Engineer: The target is a DUF3846 domain-containing protein from Lentisphaerota: MRGIKINPADRTITEVDVPNPNKSLQGLYDLIGCDLVQLVELDRGIILCCDEEGKLKPVTGAFTFFGNEELVIAGNAVILGGDASRFGKLHENIASFDMIVQWVAPEDVPEPKITLIPLAEERI

The starting nanobody, numbered sequentially along its chain, is: QVQLQESGGGLVQAGGSLRLSCAASGSVFFILFTDWDRQAPGKQRELVATITSEGIKEYADSVKGRFTISRDNAKNTVYLQMNSLKPEDTAVYYCNAAILTRGGRLRQYWGQGTQVTVSS

Predicted starting complex, target first:
Amino acid sequence: MRGIKINPADRTITEVDVPNPNKSLQGLYDLIGCDLVQLVELDRGIILCCDEEGKLKPVTGAFTFFGNEELVIAGNAVILGGDASRFGKLHENIASFDMIVQWVAPEDVPEPKITLIPLAEERI
Amino acid sequence: QVQLQESGGGLVQAGGSLRLSCAASGSVFFILFTDWDRQAPGKQRELVATITSEGIKEYADSVKGRFTISRDNAKNTVYLQMNSLKPEDTAVYYCNAAILTRGGRLRQYWGQGTQVTVSS
């Protein structure tokens, strides 16, 4: 399944093939480096998958979108299409994400005071 | 907070049937998929059957035509109907599920297992 991987430690954004996440979470676990995935809907049909505990671990890199300080992601992330009930291929070009991702130094990551907006509480 | 509980294991004669249940409880918002695995003494854990949220079912070759996976969404329960049981089906059977909880949290959860023993 086509997705985008964001690696803030290396400051890279790459296309990745994610082993079908509708049949196993292992691909997401391996790409992100976690065992608890946080889902965030960036836009209709665009899902960010990140480490729910990323700010609770030693931070080696972080990023945000459009400089949004309310959504700072610590560690690796994967972007897929679909929704939280069914993942799908990401159709968007990698260049769209290059333009909106901003790297955040580890020392600038806010303390974990705010729970991410719960996607799962919406009707998906 | 989320727990999976297997039930329905036991001792059965070869050629007999058992129905296993995997019930999810706690803060379950959505179940993406559920697997049944088994582990016999001295062997590696193997996938037996899977069911996705869309109802797609897949089976290990060793159980095709004998085992049927199904689910009851109202009860958050997945079943494994095991027919024509053989002594080589003897194992601890584990369920696991990818469960979305409130707050957008997605994780796989595992049950403690249920013993199935098939006597010849």

Analyst: All structures and binding changes here are computed predictions for each variant's interface, not measurements.

Engineer: What happens with F30T and R105W? The binder's Phe30 rests against target Ser85, and its Arg105 forms a salt bridge with target Glu52.

Analyst: Predicted affinity decreases, so the starting nanobody remains the reference. No reliable bound arrangement emerges. Losing the charge pair may matter, but either mutation could be responsible.

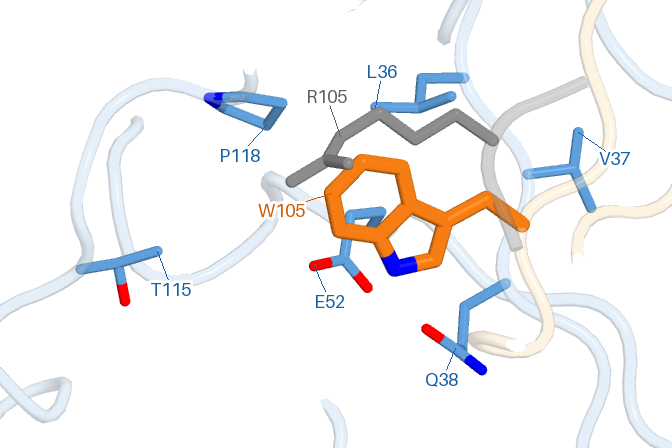
R105W near target Gln38 and Glu52, with the old side chain gray, the new one orange and target residues blue. Only one of the repeated predictions is pictured each time, with dashes for its possible hydrogen bonds; only those that persist from model to model count as bonds in the text.

Engineer: And R107Y? In CDR3, Arg107 pairs with target Asp35's charge, hydrogen-bonds to its backbone and touches neighboring Leu36.

Analyst: It is predicted to bind more weakly. Its placement is uncertain, but neutral tyrosine cannot keep the salt bridge, a likely cause.

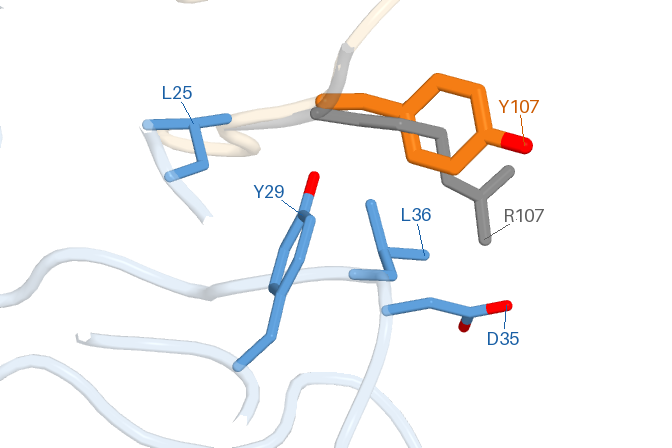
R107Y beside target Asp35 and Leu36.

Engineer: In CDR2, Glu54 forms a salt bridge with target Arg86. What does E54Q do?

Analyst: Predicted affinity decreases sharply, leaving no dependable complex. Glutamine is similar in size but neutral, which suggests the negative charge matters.

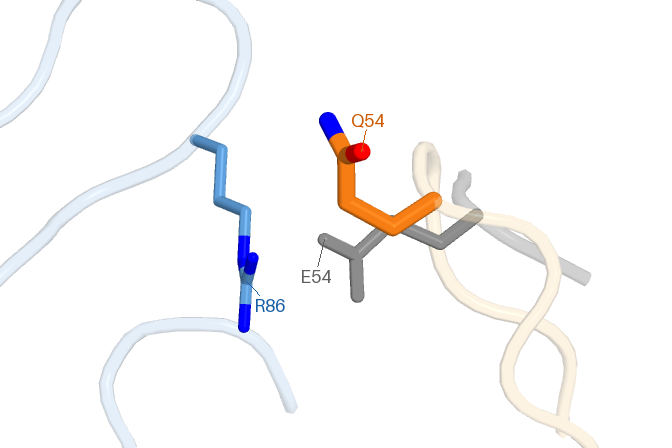
E54Q beside target Arg86.

Engineer: How about E54D at that salt bridge, together with L106F? The binder's Leu106 nestles against target Leu25, Leu39 and Phe87, and shares a backbone hydrogen bond with target Val37.

Analyst: The pair is predicted to be very damaging, with contacts unresolved. Aspartate may be too short, or phenylalanine may crowd the hydrophobic patch.

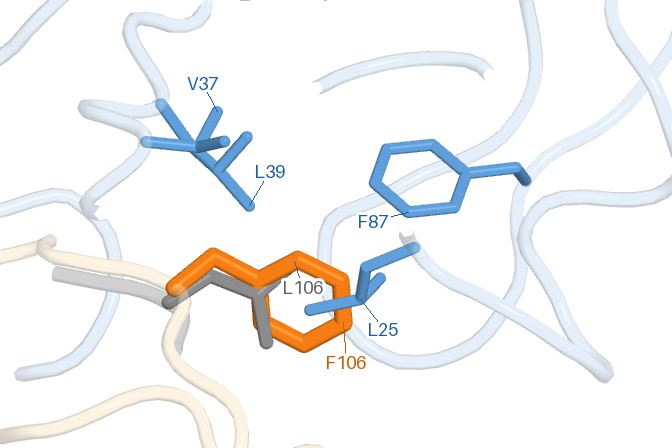
L106F overlaid on the earlier design's pose, among target Leu25, Val37, Leu39 and Phe87.

Engineer: Take F33Q, T52D and L100D. The binder's Phe33 lies along target Asn22 through Leu25, Thr52 grazes target Asn22 and Lys23, and Leu100 brushes target Leu39 and Ala84.

Analyst: This variant is predicted to bind far more weakly and cannot be placed reliably. Making hydrophobic residues polar plausibly costs packing, though no mutation is isolated.

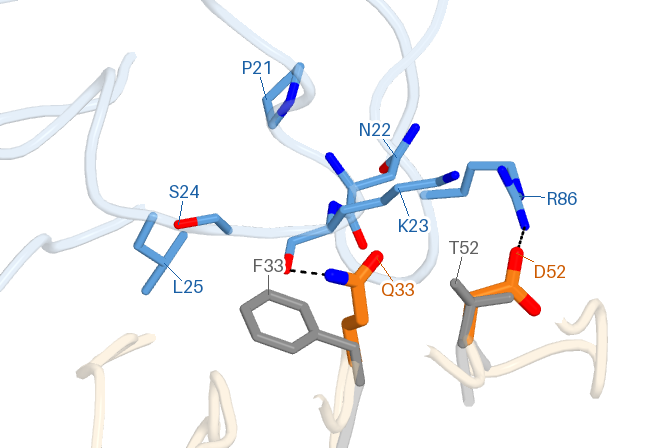
F33Q and T52D near target Asn22, Lys23, Ser24 and Leu25.

Engineer: What about E54Y, G104L and R107Y? Glu54 and Arg107 pair with target Arg86 and Asp35, while Gly104's backbone hydrogen-bonds to target Gln38 and Leu39.

Analyst: Predicted affinity decreases greatly. The geometry is uncertain, but removing charges that each appear important alone could explain it without implicating leucine.

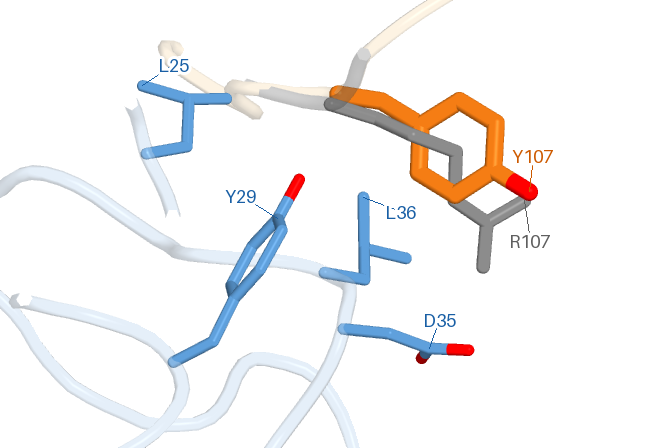
R107Y near target Tyr29, Asp35 and Leu36.

Engineer: And R105H alone, changing the partner of target Glu52?

Analyst: It is predicted to be severely damaging, with no trustworthy placement. Histidine is shorter and mostly neutral, so it probably cannot sustain the salt bridge.

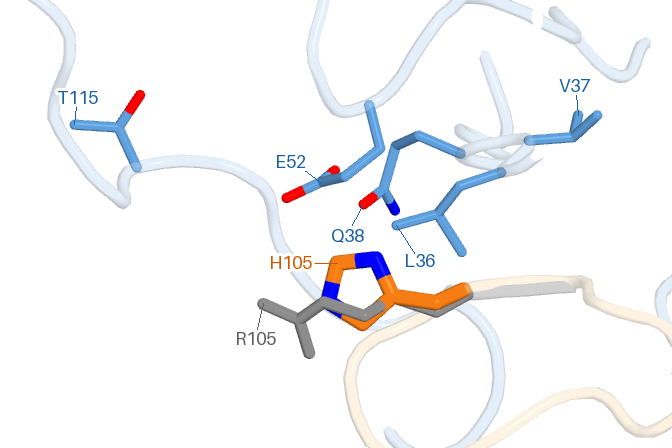
R105H near target Gln38 and Glu52.

Engineer: Consider F29G, F30W and R105G. The binder's Phe29 has no consistent contact, Phe30 touches target Ser85, and Arg105 pairs with target Glu52.

Analyst: Predicted affinity decreases. Trp30 adds a hydrogen bond to target Ser85's backbone, and the binder's Leu32 and Leu100 gain packing, but Gly105 only skims the target. The missing salt bridge likely outweighs those gains.

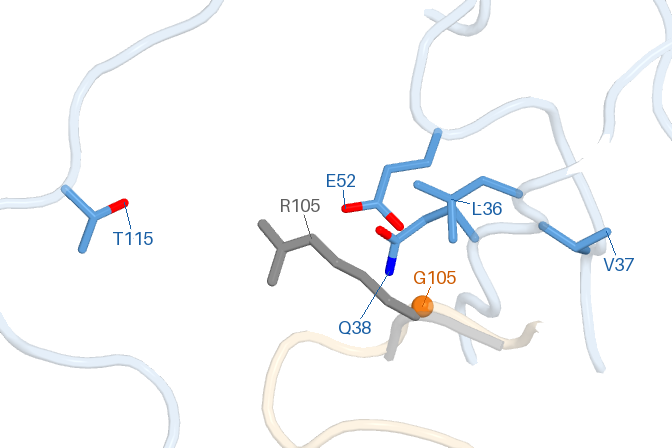
R105G near target Leu36, Val37, Gln38 and Glu52.

Engineer: What of L32Q, G104V and R107F? Leu32 contacts target Phe87, Gly104 bonds to target Gln38 and Leu39, and Arg107 pairs with target Asp35.

Analyst: The combination is predicted to bind much more weakly, without a dependable structure. Lost charge at 107 and added polarity beside an aromatic ring are both plausible causes.

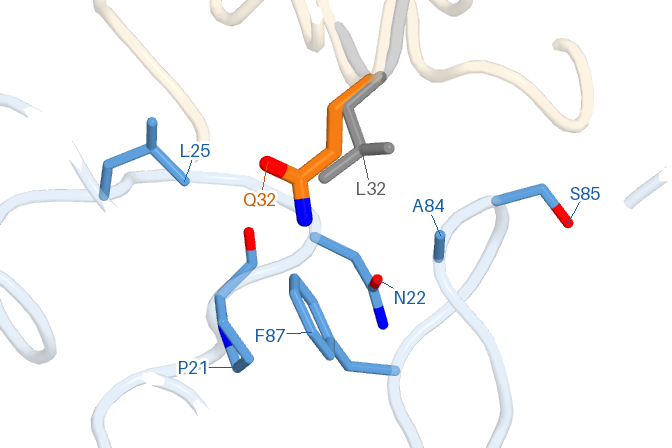
L32Q overlaid on the earlier design's pose, near target Asn22, Ser85 and Phe87.

Engineer: How does Q108E fare? Gln108 sits against target Leu25, and its backbone hydrogen-bonds to target Tyr29.

Analyst: Predicted affinity increases greatly, making this the reference. Glu108 keeps those contacts and adds a hydrogen bond to target Leu25's backbone, while the binder's Leu32 gains contact with target Asn22. A carboxylate accepts hydrogen bonds well, which probably suits this helical part of the target.

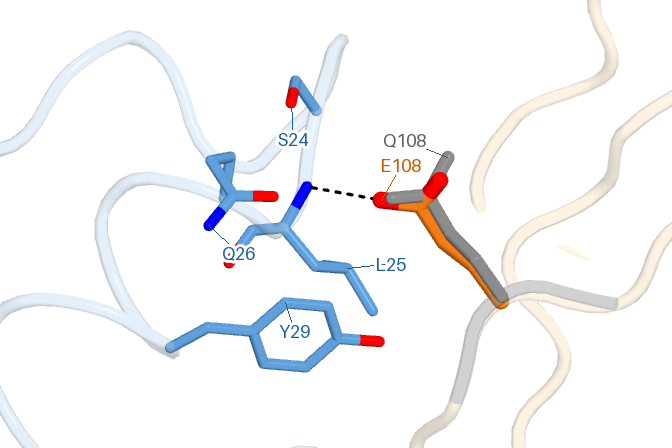
Q108E beside target Ser24, Leu25, Gln26 and Tyr29.

Engineer: On that reference, what do L32F, G103R and G104M do? Leu32 touches target Asn22, Ser85 and Phe87. Both glycine backbones bond to target Gln38, and Gly104's also to target Leu39.

Analyst: They are predicted to be damaging and are dropped. Phe32 spans target Ala84 through Phe87, and Met104 meets target Leu39 and Pro118. The backbone bonds survive, but target Leu39 loses packing with the binder's Leu106 while gaining it with Leu100. That exchange may be unfavorable.

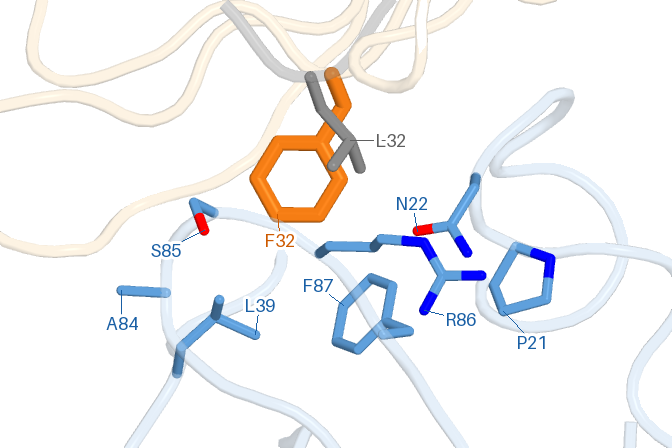
L32F beside target Ala84, Ser85, Arg86 and Phe87.

Engineer: Suppose L32F and G104M come with F30H instead, replacing the ring against target Ser85?

Analyst: This variant is predicted to bind more tightly and becomes the reference. His30 hydrogen-bonds to target Ser85's backbone, Phe32 again covers that loop, and Met104 touches target Leu39 and Ala84. The binder's Leu106 keeps its packing. The contrast with the previous variant could reflect histidine's polar ring, the absence of Arg103, or both.

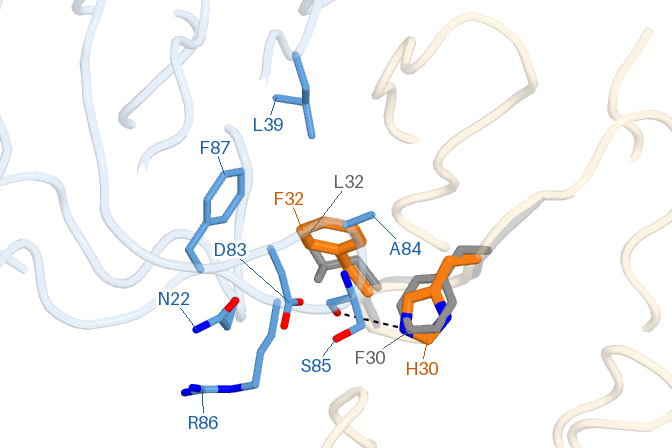
L32F and F30H along target Ala84, Ser85, Arg86 and Phe87.

Engineer: What about K57I and E108D? The binder's Lys57 has no persistent contact, while Glu108 bonds to target Leu25 and Tyr29.

Analyst: Together they are predicted to be advantageous, and both join the reference. Asp108 trades the contacts with target Leu25 for packing and an added hydrogen bond with target Tyr29. The shorter acid may fit better. Ile57 makes no steady contact, but an indirect contribution remains possible.

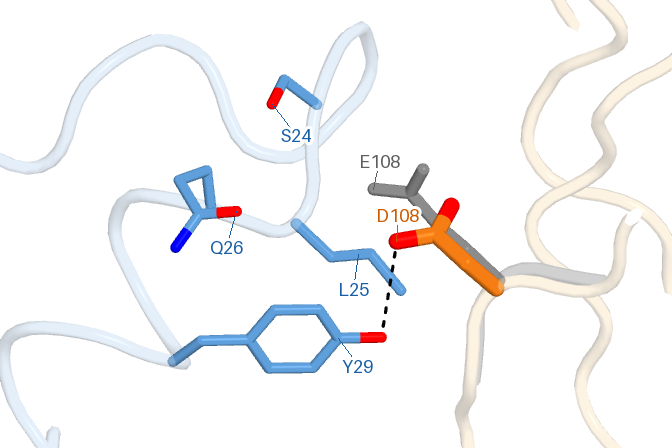
E108D beside target Leu25 and Tyr29.

Engineer: And G103Q with M104R? Both backbones bond to target Gln38, and Met104 also engages target Leu39 and Ala84.

Analyst: They are predicted to be tolerated, with no clear gain, so the reference stays. Arg104 touches target Leu39 but not Ala84, and the binder's Asp108 loses packing against target Tyr29. The backbone bonds persist and probably matter more than these side chains.

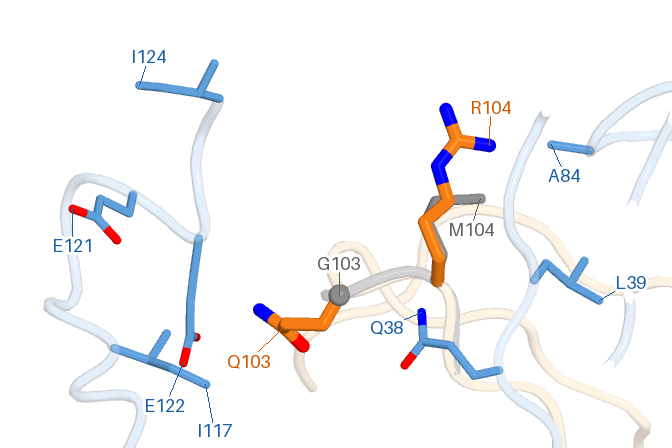
M104R and G103Q near target Gln38, Leu39 and Ala84.

Engineer: How do S53A and R107Y fare? Ser53 lightly contacts target Ser85, and Arg107 still bonds to target Asp35 and touches neighboring Leu36.

Analyst: Predicted affinity decreases steeply, so neither is kept. Ala53 retains the light contact. Tyr107 lies against target Asp35 and Leu36 without the salt bridge or hydrogen bond. That loss is the likelier cause, since R107Y alone is also predicted to be damaging.

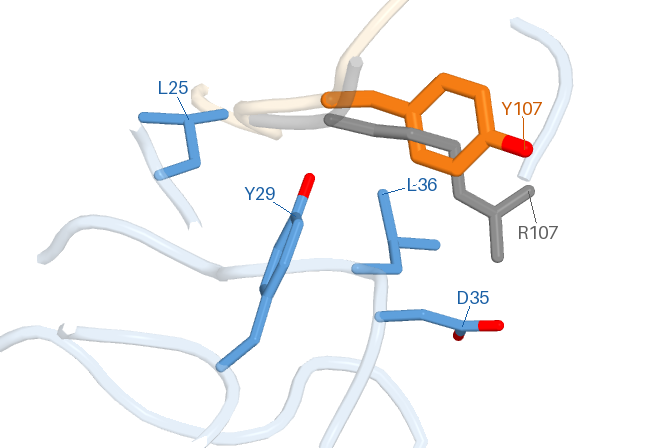
R107Y with target Leu25, Tyr29, Asp35 and Leu36.

Engineer: What does M104G do, removing the side chain that meets target Leu39 and Ala84?

Analyst: Predicted affinity is essentially unchanged, and the reference keeps methionine. Glycine loses the packing but preserves the backbone bonds, suggesting that methionine's side chain contributes little.

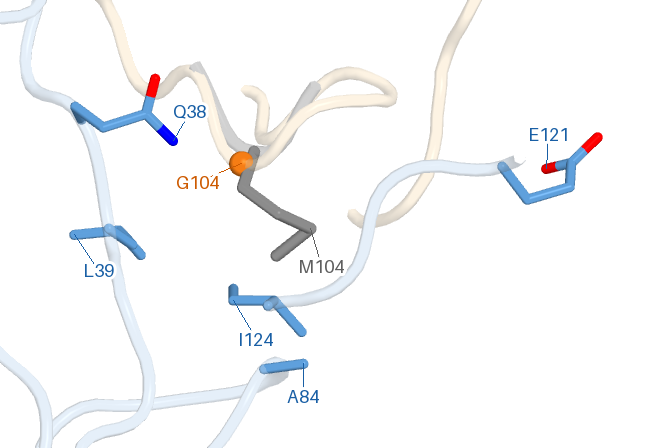
M104G near target Gln38, Leu39 and Ala84.

Engineer: Which design is best overall?

Analyst: The one carrying F30H, L32F, K57I, G104M and Q108D, which is predicted to bind far more tightly than the start, with a confidently modelled interface: QVQLQESGGGLVQAGGSLRLSCAASGSVFHIFFTDWDRQAPGKQRELVATITSEGIIEYADSVKGRFTISRDNAKNTVYLQMNSLKPEDTAVYYCNAAILTRGMRLRDYWGQGTQVTVSS

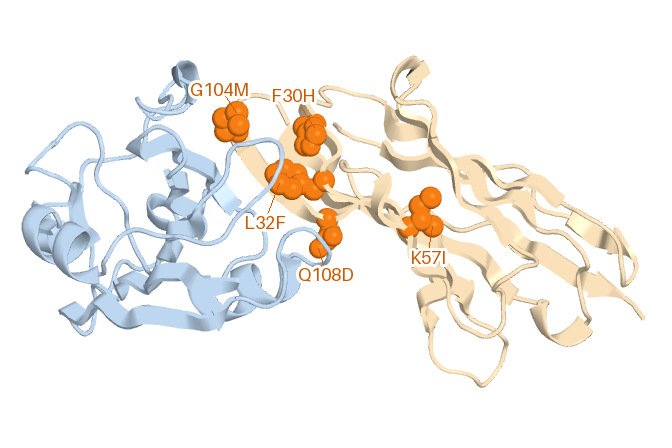
The final complex, with the target pale blue, the binder pale orange and side chains that differ from the start as orange spheres.

Engineer: What does this target want from a binder?

Analyst: The predictions favor complementary charges around a hydrophobic patch. On the binder, that means arginines at 105 and 107 facing target Glu52 and Asp35, and an acid at 108 near target Leu25 and Tyr29, the clearest isolated gain. Glutamate is favored at 54 too, although in the final model it touches target Arg86 without a salt bridge. The binder's Glu58 pairs with target Lys23 but is untested.

The binder's Phe33 and Leu106 supply hydrophobic packing around target Leu25, while a hydrogen-bonding ring at 30 and an aromatic at 32 appear to suit the target's Ser85 loop. Evidence for those positions comes only from combined mutations. Binder positions 103 and 104 seem to act mainly through their backbones, with 104 accepting glycine or methionine about equally.

The predictions argue against removing the charges at 54, 105 or 107 and, less certainly, against making 32 or 33 polar, enlarging 106 or placing arginine at 103.